Interviewer: The target is a KTSC domain-containing protein from an Acidobacteriota bacterium: MRLGTVTGSSLIKKVGFLGSQASQGTLRIEFYDTTLDFQKVPYQILRGLVTAKDKSAYYFKHIYGKFDYKEI

The starting binder is a nanobody: QVQLVESGGGLVQTGGSLRLSCAASGRTSSIAGVGWFRQAPGKEREFVSSIYRSSGRTFYANSVKGRFTISRDNAKNTVYLQMNSLKAEDTAVYYCAARRNLRGMRSHPEFYDYWGQGTQVTVSS

The predicted pose of the binder on its target:
Amino acid sequence: MRLGTVTGSSLIKKVGFLGSQASQGTLRIEFYDTTLDFQKVPYQILRGLVTAKDKSAYYFKHIYGKFDYKEI
Amino acid sequence: QVQLVESGGGLVQTGGSLRLSCAASGRTSSIAGVGWFRQAPGKEREFVSSIYRSSGRTFYANSVKGRFTISRDNAKNTVYLQMNSLKAEDTAVYYCAARRNLRGMRSHPEFYDYWGQGTQVTVSS
Repeated sequence: MRLGTVTGSSLIKKVGFLGSQASQGTLRIEFYDTTLDFQKVPYQILRGLVTAKDKSAYYFKHIYGKFDYKEI
Repeated sequence: QVQLVESGGGLVQTGGSLRLSCAASGRTSSIAGVGWFRQAPGKEREFVSSIYRSSGRTFYANSVKGRFTISRDNAKNTVYLQMNSLKAEDTAVYYCAARRNLRGMRSHPEFYDYWGQGTQVTVSS
């Protein structure tokens, strides 16, 4: 999985996605002190996270508590 | 849900020790982790230590590693912070916090759902 560095977040360092735009995939979020894989995530969630002005707010609104996850 | 009450704060000389307690009540089975944070006047609240409920894994800020020990007594729903070799820079209000899940940074207050009132720790020379 390829991880891209994000800017404008004190919480999120890098994000990555394994899957296609037509289906759900694994969203990997590298925080500064832990990395989580979120399961069965629609691609649009990744796009929204990457483009959001406030990525921390986006995370809490659209990702937090919405998907099963695994700590890496 | 969950109420957290800190105790054990006070005045101590440098090199001394204190033991903080964080007693949890209410729906304590919903707690996935407990953390300690501290805030000195004019500074931002900073992470001190945390413990995961299920695994018992512990984490420490670099500034306290080797001097502070976090532990738990699940029968009493209580988490402890043993603070040894105290320094003037450890002076702060210490807060206990609990989180319902591990979805995010363990060192950032935004991931903690419940907070205690705080207990003052003052280290004098």

How does it sit?

Designer: Mostly on its CDR3 loop. Numbering sequentially along each chain, binder Met105 and Phe111 lie against target Leu11 and nearby aromatics, while binder Arg106 and Ser107 hydrogen-bond to target Asp33. From CDR2, Arg57 forms a salt bridge with target Glu71. All structures and outcomes here are computed predictions, untested by experiment.

Interviewer: The first step is E110F, where binder Glu110 rests on target Phe60. True or false: it would favor binding.

Designer: False; it is predicted to disfavor binding strongly. No reliable pose emerges, perhaps because a rigid ring fits poorly beside that helix.

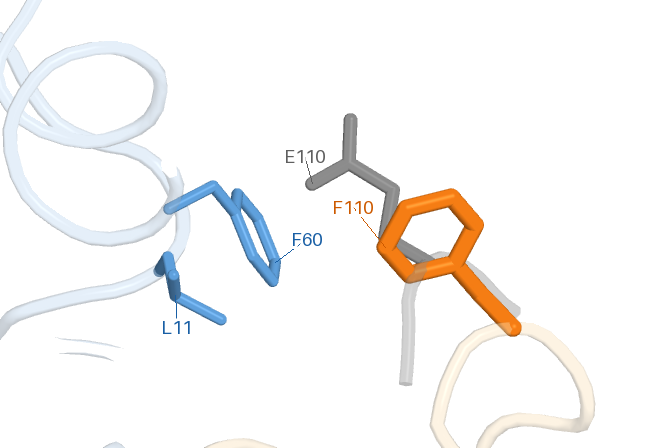
E110F beside target Leu11 and Phe60, with the old side chain gray, the new one orange and target residues blue. Throughout, dashed lines are the polar contacts of just the one model drawn; only those that persist from model to model count as bonds in the text.

Interviewer: Binder Arg103 contacts target Tyr59, Tyr64, Gly65 and Tyr69, and binder Arg106 holds target Asp33. R103S/R106K: good idea or bad?

Designer: Bad idea; predicted binding drops. The placement becomes uncertain. Serine may leave the aromatic pocket underfilled, but either mutation could be responsible.

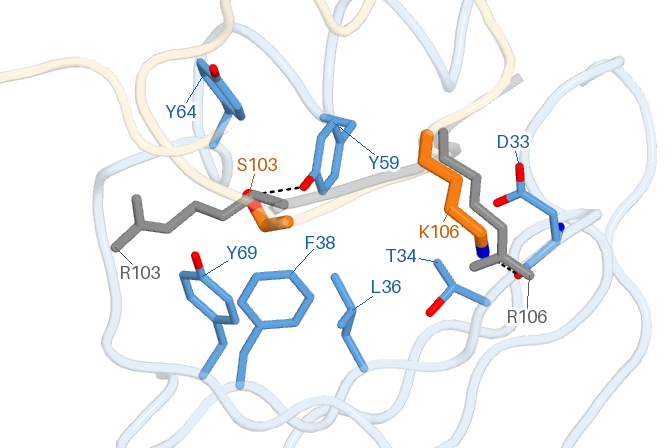
R103S/R106K with target Asp33, Tyr59, Tyr64 and Tyr69.

Interviewer: N101S/R103M replaces that same Arg103, plus Asn101, which hydrogen-bonds to target Tyr64. Weaker or stronger?

Designer: Stronger, by prediction, so it becomes the running best. Ser101 touches target Tyr64 without the hydrogen bond. Met103 keeps arginine's contacts and adds target Leu36 and Phe38, while binder Tyr52 and Arg106 gain hydrogen bonds to target Glu71 and Thr34, respectively. Better pocket filling may explain it, though neither mutation is isolated.

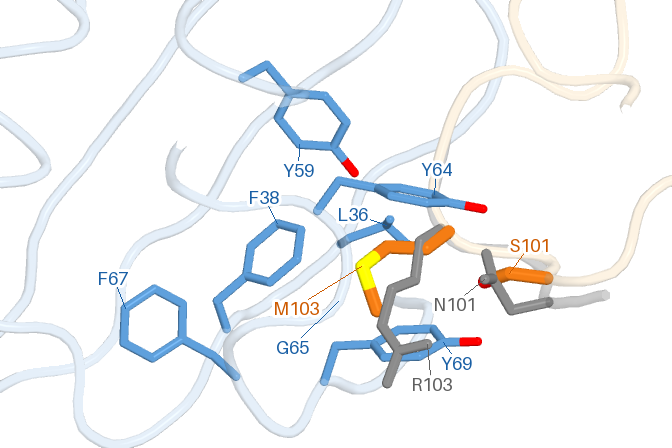
N101S/R103M with target Leu36, Phe38, Tyr64 and Tyr69.

Interviewer: Binder Ser107 bonds to target Asp33, and binder Phe111 covers target Leu11, Tyr59 and Phe60. How does S107G/F111V compare with the running best?

Designer: It falls far short in predicted affinity, with no dependable pose. Losing the hydroxyl, the ring or both could be the cause.

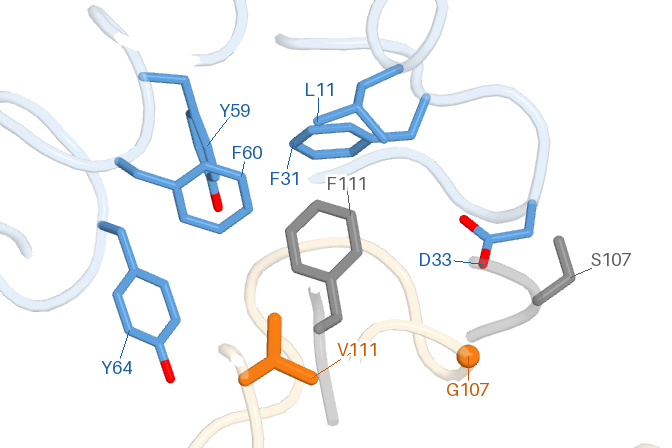
S107G/F111V with target Leu11, Asp33, Tyr59 and Phe60.

Interviewer: Briefly: S107L alone, at the serine bonded to target Asp33, and binding?

Designer: Impairs it severely, as modelled. The complex is unresolved, plausibly because leucine brings greasy bulk to a carboxylate that had a hydroxyl partner.

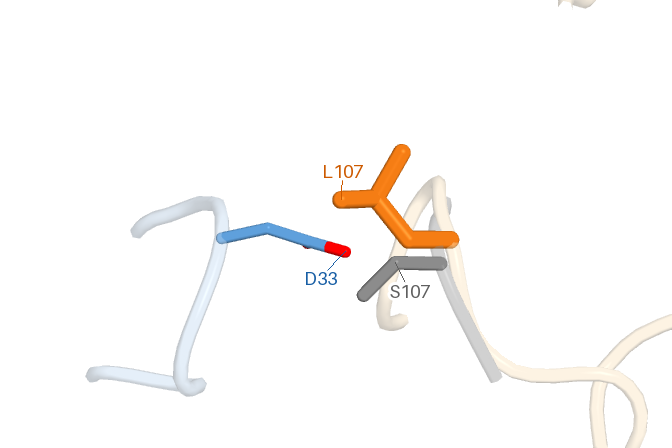
S107L beside target Asp33.

Interviewer: Binder Gly104 only grazes target Phe31, Thr34, Leu36 and Tyr59. What's G104A likely to do?

Designer: Greatly diminish predicted binding. No convincing arrangement appears. There may be no room for a methyl group, or the loop may need glycine's backbone freedom.

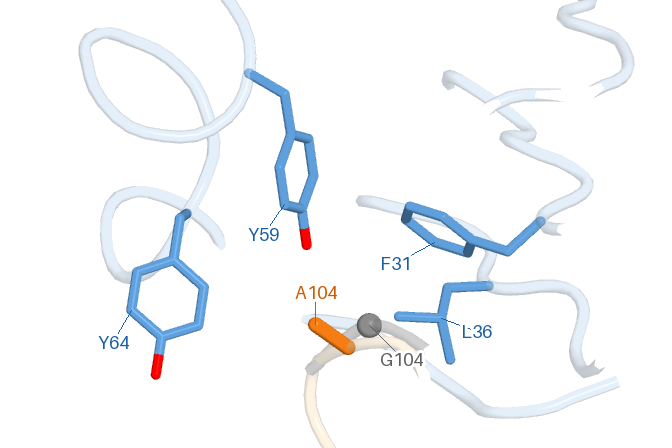
G104A among target Phe31, Leu36, Tyr59 and Tyr64.

Interviewer: Binder Met103 fills the pocket lined by target Leu36, Phe38, Tyr64 and Tyr69. True or false: M103L would favor binding.

Designer: False; a large loss is predicted. Leucine reaches those residues but loses target Gly65 and the backbone hydrogen bond to target Tyr59, although binder Ser101 gains a bond to target Tyr64. Its branch may displace the loop, suggesting that hydrophobicity alone is insufficient.

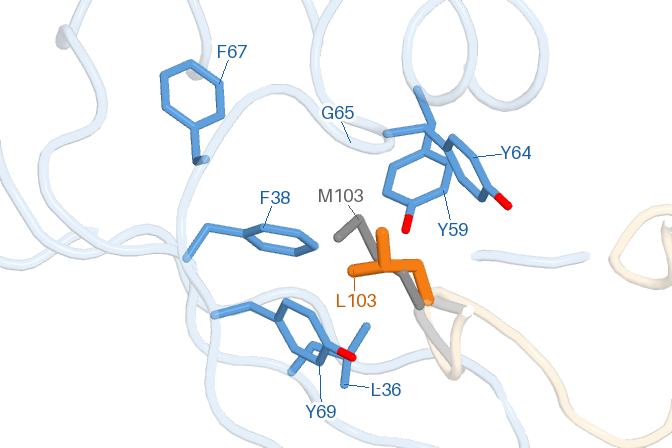
M103L with target Leu36, Phe38, Tyr59 and Gly65.

Interviewer: E110R changes the glutamate resting on target Phe60. Good idea or bad?

Designer: Good idea; predicted affinity rises, and this step joins the running best. Arg110 also rests on target Phe60, so the contacts don't explain the gain. Given the phenylalanine result, a flexible polar side chain may suit this spot.

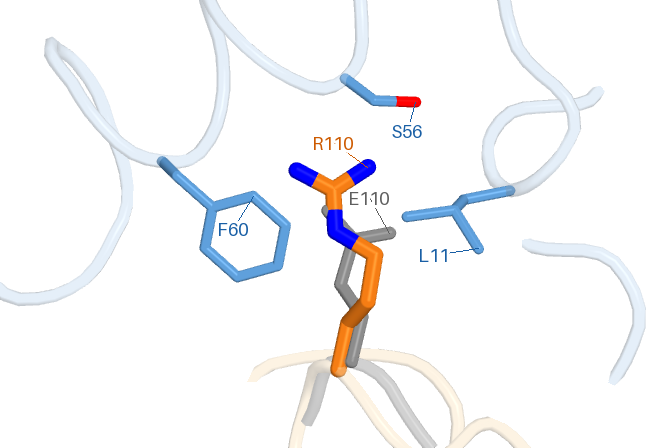
E110R near target Leu11, Ser56 and Phe60.

Interviewer: Binder Ser101 touches target Tyr64. Would S101F bind weaker or stronger?

Designer: Probably neither; the predictions are roughly equal, so serine stays. The ring adds target Gly65, and binder Leu102 and Asp113 gain hydrogen bonds to target Tyr69 and Tyr64, while binder Arg106 loses its bond to target Thr34. Extra contacts need not improve a design.

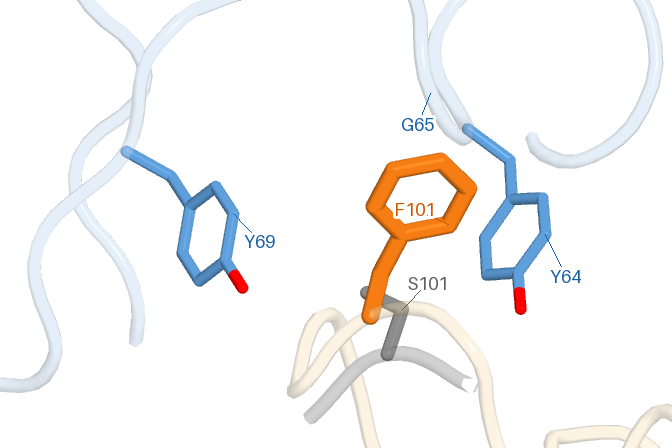
S101F with target Tyr64, Gly65 and Tyr69.

Interviewer: M103K replaces the methionine against target Leu36, Phe38 and the tyrosines. How does it compare?

Designer: Its computed binding falls well below the running best, and no pose is trustworthy. Burying lysine's compact positive charge is probably costly, whereas the original arginine spreads its charge and can stack on rings.

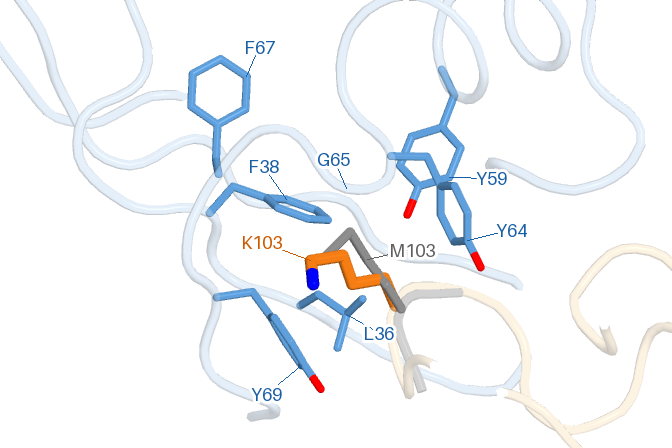
M103K with target Leu36, Phe38, Tyr64 and Tyr69.

Interviewer: Binder Met105 nestles against target Leu11, Phe31, Tyr32 and Asp33. Briefly: M105I and binding?

Designer: Impairs it greatly, by prediction. Isoleucine loses target Asp33, and binder Met103, Arg106 and Phe111 lose contacts too, although binder Gly104 gains a backbone bond to target Thr34. Branching next to the backbone may distort the loop.

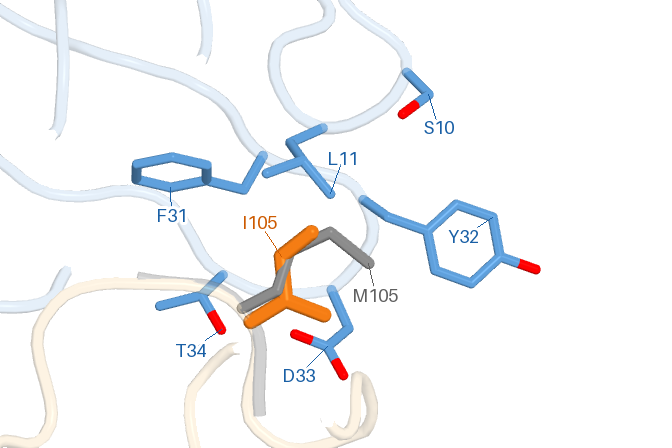
M105I with target Leu11, Phe31, Tyr32 and Asp33.

Interviewer: Binder Tyr52 hydrogen-bonds to target Glu71, and binder Leu102 brushes target Leu36 and Tyr69. What's Y52K/L102V likely to do?

Designer: Sharply diminish expected binding. Lys52 forms a salt bridge with target Glu71 while binder Arg57 loses its own, and Val102 remains peripheral. The positive residues may compete, though valine could also disturb the loop.

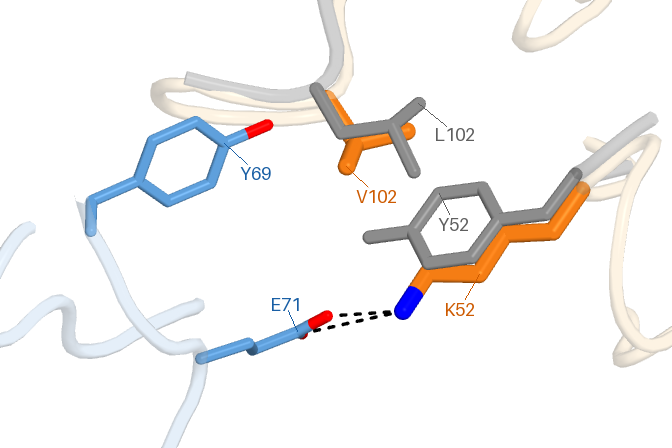
Y52K/L102V with target Tyr69 and Glu71.

Interviewer: M103E replaces the pocket methionine, whose backbone bonds to target Tyr59. True or false: it would favor binding.

Designer: True, as predicted, and it is carried forward. Glu103 lies against target Phe38, Tyr64 and Tyr69, and hydrogen-bonds to target Tyr59, the Gly65 backbone and, through its own backbone, Tyr69. Binder Phe111 gains target Tyr64 as binder Ser101 leaves it, and the binder's Tyr52 and Arg106 lose their bonds to target Glu71 and Thr34. Glutamate's slender stem probably fits as methionine's does, while its tip satisfies the pocket's polar groups.

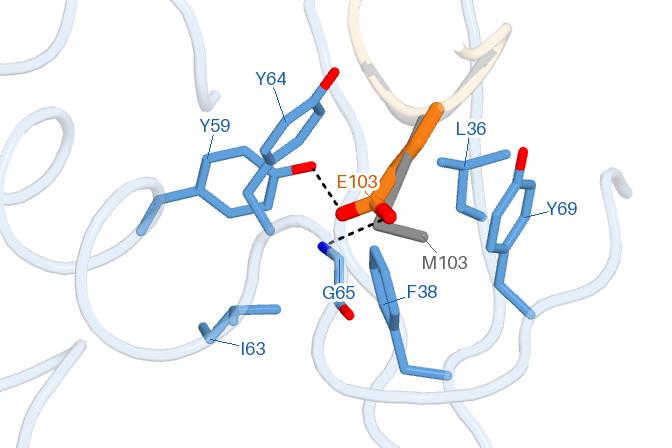
M103E with target Phe38, Tyr59, Gly65 and Tyr69.

Interviewer: In CDR2, Arg53 and Ser55 make no lasting target contact. R53W/S55T: good idea or bad?

Designer: Bad idea; modelled binding drops steeply, leaving no clear pose. Contacts don't explain this, though CDR2 might change shape.

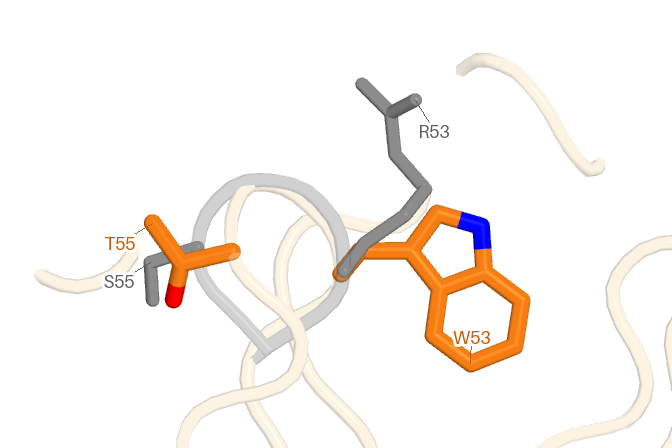
R53W/S55T laid onto the earlier design's pose, with no target residue close enough to draw.

Interviewer: Binder Arg106 holds target Asp33 and now also forms a salt bridge with target Glu71. Is R106Y weaker or stronger?

Designer: Much weaker, the prediction says, with an unreliable placement. Tyrosine cannot supply the positive charge that these acidic neighbours probably favor.

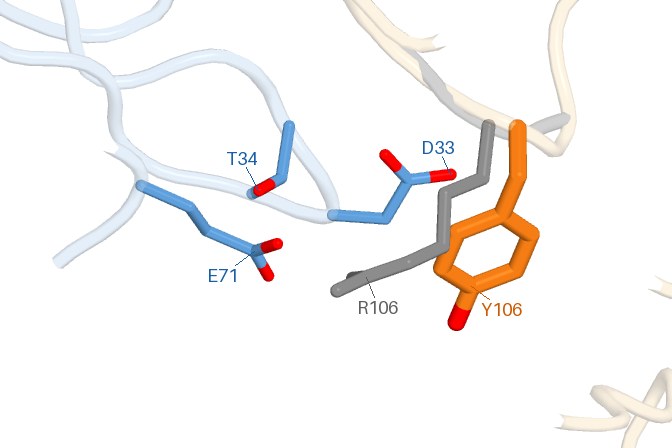
R106Y laid onto the earlier design's pose, with target Asp33, Thr34 and Glu71.

Interviewer: Binder Phe111 sits against target Leu11, Tyr59, Phe60 and Tyr64. How does F111Q compare with the running best?

Designer: It falls far short in expected affinity and finds no settled pose. A polar amide presumably cannot replace a ring on this hydrophobic patch.

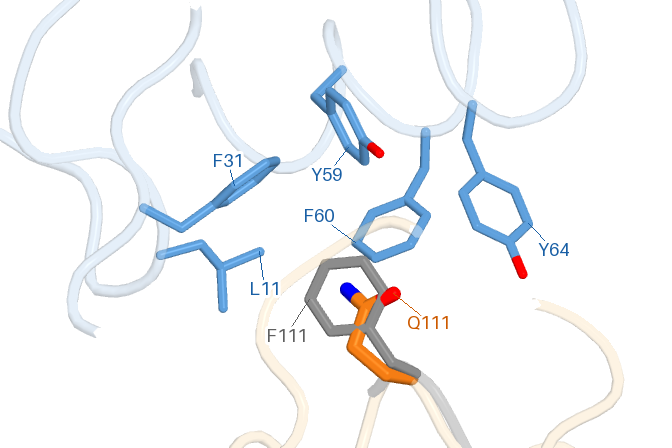
F111Q laid onto the earlier design's pose, with target Leu11, Tyr59, Phe60 and Tyr64.

Interviewer: Which design is best overall?

Designer: N101S/R103E/E110R, which has a confidently modelled interface and is predicted to bind far better than the start: QVQLVESGGGLVQTGGSLRLSCAASGRTSSIAGVGWFRQAPGKEREFVSSIYRSSGRTFYANSVKGRFTISRDNAKNTVYLQMNSLKAEDTAVYYCAARRSLEGMRSHPRFYDYWGQGTQVTVSS

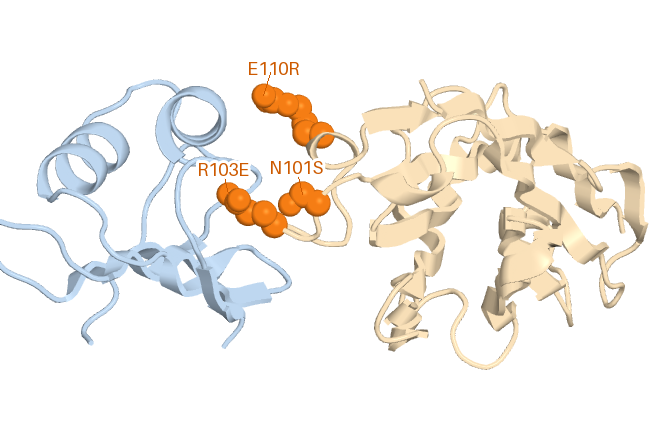
The final complex, with the target pale blue, the binder pale orange and side chains that differ from the start as orange spheres.

Interviewer: So what does this target want from a binder?

Designer: The predictions favor a closely fitted CDR3. At binder position 103, they prefer glutamate, which both packs and hydrogen-bonds among the target's tyrosines, ahead of methionine. They favor tiny Gly104, unbranched Met105 and aromatic Phe111 along the hydrophobic surface around target Leu11, Phe31 and Tyr59. The target's acidic Asp33 and Glu71 suit binder Arg106, Ser107 and Arg57, and arginine is the best residue tried at binder position 110. Position 101 seems tolerant.

They disfavor leucine or lysine at binder position 103, even a methyl at 104, isoleucine at 105, tyrosine at 106, greasy bulk at 107, phenylalanine at 110 and loss of the ring at 111. CDR2 also looks best left alone, although that evidence comes only from paired mutations.